# Side-chain preferences of a helical minibinder against a lipoyl-binding domain

A proline in a surface loop, next to a methionine, marked the site examined here on the target, a bacterial lipoyl-binding domain-containing protein. The site combined nonpolar strand and loop residues with several glutamates. All structures and effects on binding were predicted by computation, and none was measured experimentally.

Target sequence: MAIVEIPAPMTGSIKELLVAVGDSVTEGQELLFLESMKMEIPVESPSAGTITEILVEPPQPVDEGALLIRLEA

Starting minibinder, 86 residues: SVRRQREVVRGLEDEVRYNKWRIRFYSRVIRVLEAKLAEGGLSRQVERDFESILREVRASRRGHIRLLAISARKLAAAEARLAALQ

Predicted starting complex, target first:
């Protein structure tokens, strides 16, 4: 099994978490909403796996590249 | 070694996957911005802000398309090297 790290794809702030540690997710599943430029944009999982860590909480500003979530694929 | 070359291939597969993921994300942002601009009812300043952001996001998406092309070529070469070792 491999660790997949999910970075912020854009600078913004965390609006809403849609998953919790221990959840199973599929590729393309929405994990959270990022608020940027008055838009709410879903951040999707790049792969299937199990959420092992959530490193952010709303409301929280994040820069592009900031680590948001780890999952075990 | 075969083991080391498999690790190289796996890293490039991850890179390709992340580049595709970034492109999909930017495509979603572009669609949202285009829809908001087409919907109308925005102040002139908000409209200009969205147009500026749209330019930046389109440039970012284009950059990741280039990165994907590079990582995909590297992956194909790495896969060929692995096949030659086996």
């Amino acid at each position: 099994m491999a660790i997949v790290e999910i970075p912020a794809p854009m600078t913004g702030s965390i609006k809403e978490l849609l998953v919790a540690v221990g959840d199973s997710v599929t590729e393309g599943q929405e994990l959270l909403f990022l608020e940027s430029m008055k838009m709410e944009i879903p951040v999707e999982s790049p792969s299937a796996g199990t959420i092992t860590e959530i490193l952010v909480e709303p409301p929280q500003p994040v820069d592009e590249g900031a680590l948001l979530i780890r999952l075990e694929a | 070694s075969v083991r080391r070359q498999r690790e190289v291939v796996r890293g490039l597969e991850d890179e390709v996957r992340y580049n595709k993921w970034r492109i999909r994300f930017y495509s979603r942002v572009i669609r949202v911005l285009e829809a908001k601009l087409a919907e109308g009812g925005l102040s002139r300043q908000v409209e200009r802000d969205f147009e500026s952001i749209l330019r930046e996001v389109r440039a970012s998406r284009r950059g990741h398309i280039r990165l994907l092309a590079i990582s995909a070529r590297k992956l194909a070469a790495a896969e060929a090297r692995l096949a030659a070792l086996q």

That proline, target Pro9, lay against Trp21, Arg22 and Phe25 of the binder's first helix. The same helix continued past target Met10, Ile41 and Met39, while the second helix reached target Met37. Each design was made from, and compared with, the current lead, initially the starting sequence. All substitutions were in the binder.

## The aromatic center and its margins

The first design, F25Q, replaced a first-helix phenylalanine that rested on target Pro9, Met10 and Ile41. The predicted effect was strongly negative. No reliable binding pose emerged, probably because a polar amide was a poor substitute for a ring on this nonpolar patch.

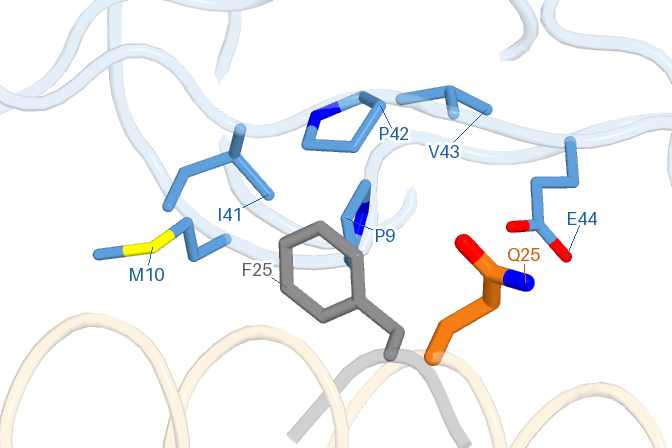
F25Q is shown with target Pro9, Met10 and Ile41, with the old side chain in gray, the new one in orange and target residues in blue. The close-ups each come from a single predicted structure, whose polar contacts are dashed; the text follows the consensus of the predictions, so the two can differ.

V46Y enlarged a second-helix valine that had no consistent contact with the target. The calculation was essentially indifferent, and the substitution was not kept. Tyr46 leaned on target Lys38 and hydrogen-bonded to it, but holding a flexible lysine may have offered little net gain.

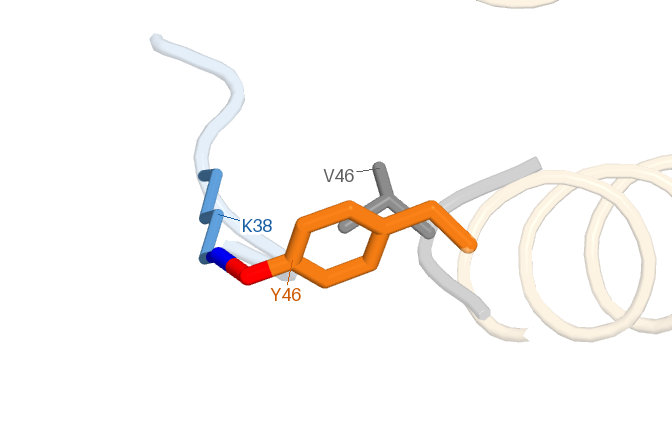
V46Y is shown beside target Lys38.

R17H/F25I altered a first-helix arginine that grazed target Pro46 and Ser47, together with the ring covering target Pro9, Met10 and Ile41. This pair was heavily disfavored by the calculation, and the binder could not be placed with confidence. Branched isoleucine may have fitted the patch poorly, although neither substitution was examined alone.

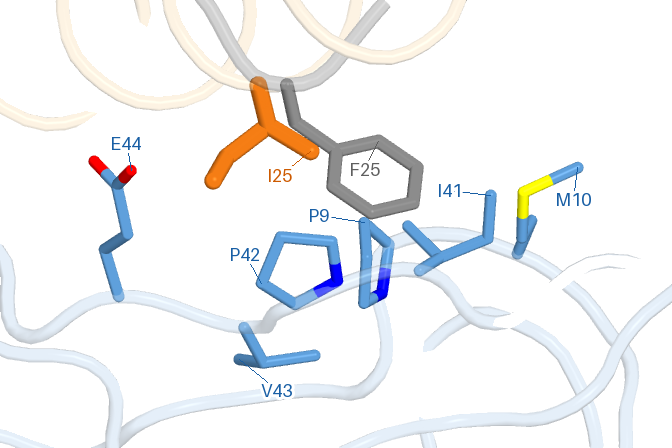
F25I is shown with target Pro9, Met10 and Ile41.

In W21Y/F50Y, two aromatic residues became tyrosines. Trp21 had nestled among target Ile6, Pro7, Pro9, Val43 and Pro46 and hydrogen-bonded to the Glu44 backbone, whereas Phe50, in the second helix, only brushed target Met37. The predicted effect was about neutral, leaving the lead unchanged. Tyr21 kept the same nonpolar neighbors but bonded to the target Pro7 backbone, and Tyr50 merely skimmed target Met37, Lys38 and Met39.

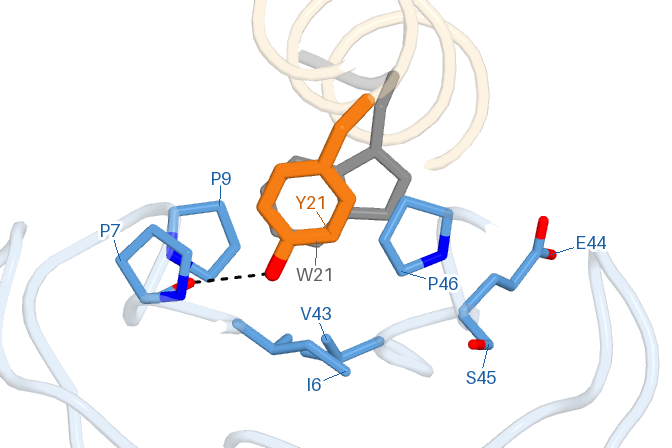
W21Y, from the paired design, is shown among target Ile6, Pro7, Pro9, Val43, Glu44 and Pro46.

W21Y alone exchanged the same tryptophan, with its bond to target Glu44, while retaining Phe50. It was neither favored nor disfavored, and Trp21 stayed. As in the pair, Tyr21 bonded to target Pro7, binder Arg17 reached target Val4, and binder Arg24 met target Glu44 and formed a salt bridge with Glu27. Either aromatic hydrogen-bond donor apparently suited this position.

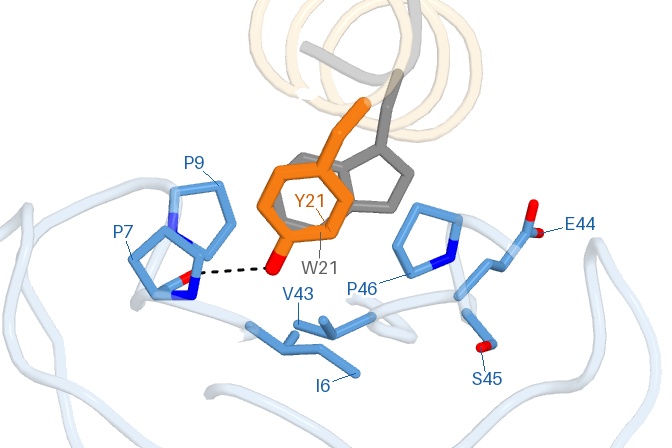
W21Y is shown with target Pro7, Glu44 and their neighbors.

R17A truncated the arginine lying at the edge of target Pro46 and Ser47. The calculation disfavored it. Ala17 made no persistent contact, and so light an original touch hardly explained the loss; the positive charge may have complemented the acidic target from a distance.

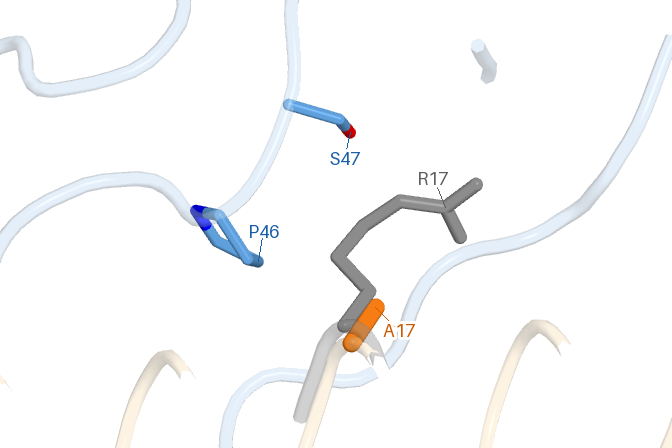
R17A is shown near target Pro46 and Ser47.

R17A/Y18Q combined that truncation with replacement of the adjacent tyrosine, which sat against target Pro7. The predicted effect was negative. Ala17 again lacked a partner, and Gln18 hydrogen-bonded to the backbone of target Glu5 instead of covering Pro7. The new bond evidently did not offset the losses, but the separate effect of Y18Q remained unresolved.

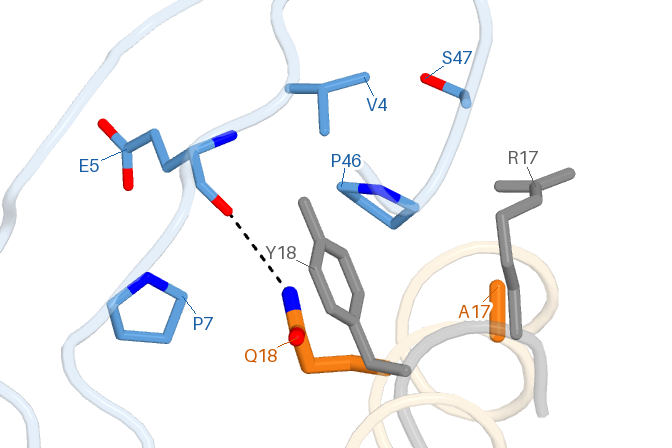
R17A/Y18Q is shown with target Glu5, Pro7, Pro46 and Ser47.

F25W put a larger ring in place of the phenylalanine on target Pro9, Met10 and Ile41. It was strongly disfavored by the calculation, which found no dependable pose. Aromatic character alone thus seemed insufficient, perhaps because the indole was too bulky.

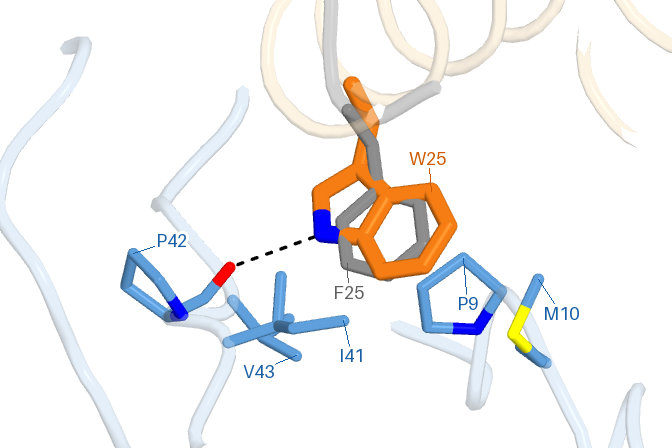
F25W is shown against target Pro9, Met10 and Ile41.

With F25N, the ring on that same patch gave way to a short amide. A large negative effect was predicted, and the binding geometry was uncertain. Asparagine presumably supplied neither the reach nor the nonpolar face of phenylalanine.

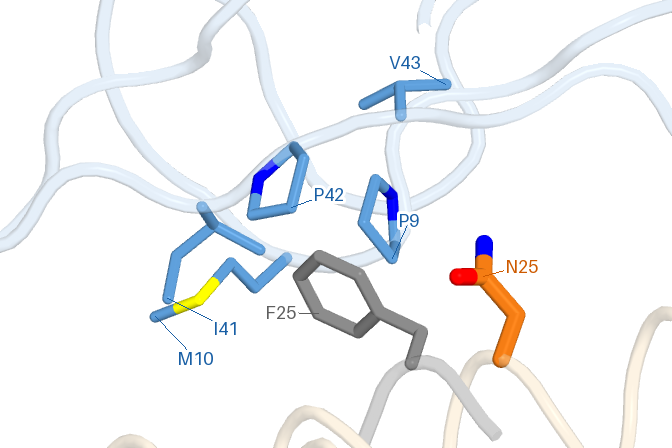
F25N is shown with target Pro9, Met10 and Ile41.

R24V/F50N changed two peripheral residues: Arg24, in the first helix, lightly touched target Glu27, as Phe50 did Met37. The calculation disfavored the combination. Val24 just reached target Glu44, Asn50 had no stable partner, and binder Lys36 lost contact with target Met39. Reduced positive charge, reduced nonpolar surface or both could have been responsible.

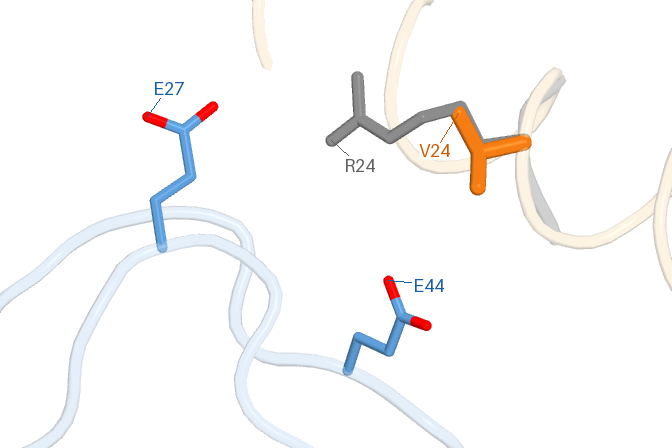
R24V is shown with target Glu27 and Glu44.

## The two helices, the proline patch and the target methionines

I53D introduced a carboxylate in the second helix, where isoleucine had lain against target Met37. The predicted effect was positive, and this design became the current lead. Asp53 still contacted Met37 and binder Val57 joined it, while binder Arg28 lost its salt bridge to target Glu30. A smaller residue may have let the helix settle differently, though the contacts did not explain why aspartate was suitable.

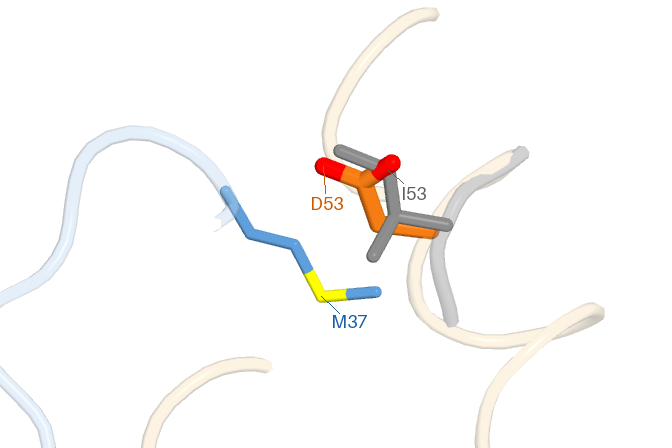
I53D is shown beside target Met37.

On the Asp53 background, W21M/V46Q replaced the noncontacting valine and the tryptophan that spanned target Ile6, Pro7, Pro9, Val43 and Pro46. The design was disfavored by a wide margin. Met21 retained only Pro7 and Pro9, without the backbone hydrogen bond, and Gln46 made no lasting contact. Binder Arg17, Arg24 and Arg28 gained contacts with target Val4, Glu27 and Glu30, respectively, without compensating. Loss of the ring was the likelier cause, although it was not isolated.

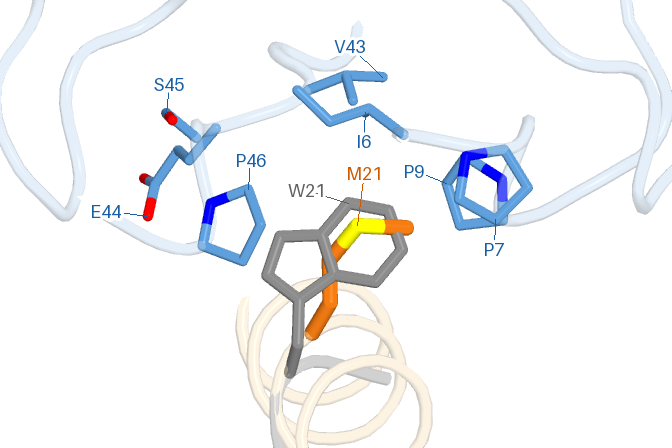
W21M is shown among target Ile6, Pro7, Pro9, Val43 and Pro46.

F25L substituted an aliphatic side chain for the ring over target Pro9, Met10 and Ile41. Its predicted effect was sharply negative, with no trustworthy pose. Since polar, larger aromatic and aliphatic replacements all fared badly, the patch appeared to require both the size and the flat shape of phenylalanine.

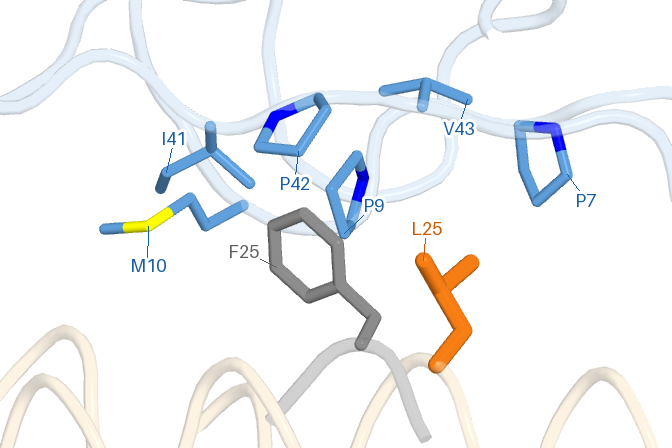
F25L is shown with target Pro7, Pro9, Met10 and Ile41.

L67G removed a second-helix side chain that did not regularly touch the target. The prediction was little changed, and the current lead was retained. Gly67 likewise had no target partner, and glycine's usual cost to helix stability was not evident in the outcome.

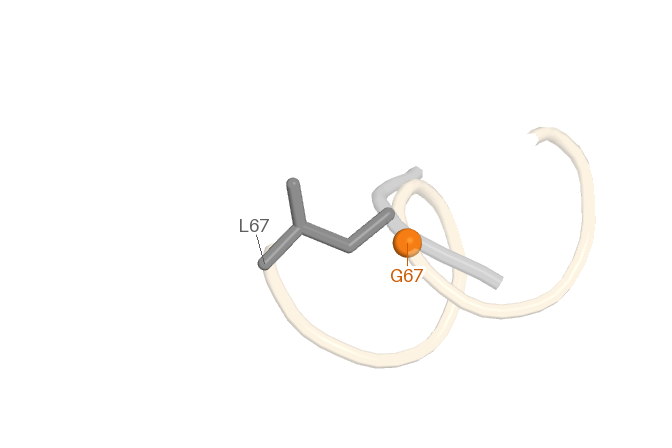
L67G is shown with no target residue near enough to be drawn.

V32M/L67G paired that glycine with a longer replacement for Val32, which touched target Met39 from the first helix. This design was favored by the calculation, and both substitutions entered the current lead. Met32 reached target Ile41 as well as Met39, Gly67 remained uninvolved, and binder Arg28 regained its salt bridge to target Glu30. Because L67G alone had been neutral, the gain probably came from flexible methionine extending the nonpolar contact.

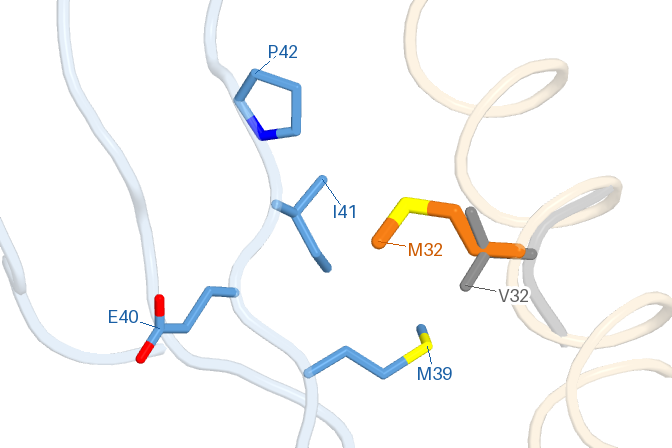
V32M is shown with target Met39 and Ile41.

V57W placed an indole in the second helix, where valine contacted target Met37. The predicted effect was negative, and valine was kept. Trp57 spread across target Met10, Met37 and Met39, but binder Trp21, Tyr26 and Leu33 lost their respective contacts with target Val43, Met10 and Met39. The added bulk seemed to compete with the first helix.

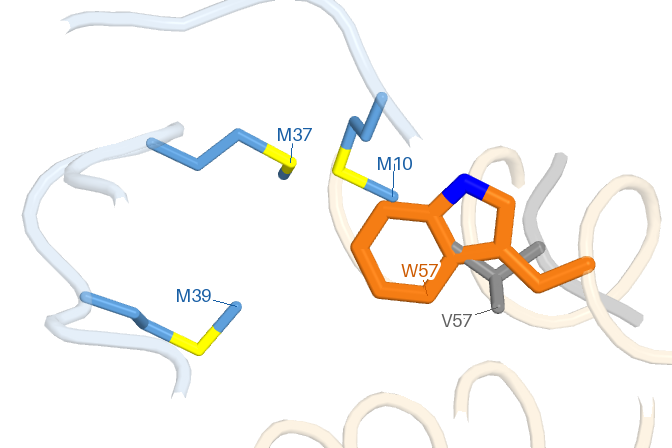
V57W is shown with target Met10, Met37 and Met39.

## The interface as a whole

The best design carried V32M/I53D/L67G. It was strongly favored over the starting sequence by the calculation, and its interface was predicted with confidence.

Final sequence: SVRRQREVVRGLEDEVRYNKWRIRFYSRVIRMLEAKLAEGGLSRQVERDFESDLREVRASRRGHIRGLAISARKLAAAEARLAALQ

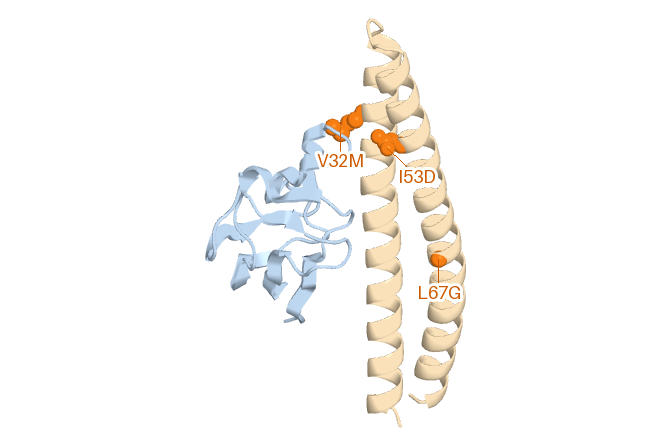
The final complex is shown with the target in pale blue, the binder in pale orange and the side chains that differ from the start as orange spheres.

The predictions favored an aromatic center on the first helix: phenylalanine at position 25, over target Pro9, Met10 and Ile41, and tryptophan or tyrosine at 21, combining broad packing with a hydrogen bond to the target backbone. They preferred methionine to valine at 32, aspartate to isoleucine at 53, and valine to tryptophan at 57. At the margins, arginine was preferred to alanine at 17, and binder Arg22, Arg24 and Arg28 paired with target glutamates in the final model.

The calculations argued against replacing Phe25, stripping peripheral arginines or crowding the target methionines, and probably against losing the ring at 21. New contacts alone did not ensure a predicted gain, particularly when they displaced existing packing.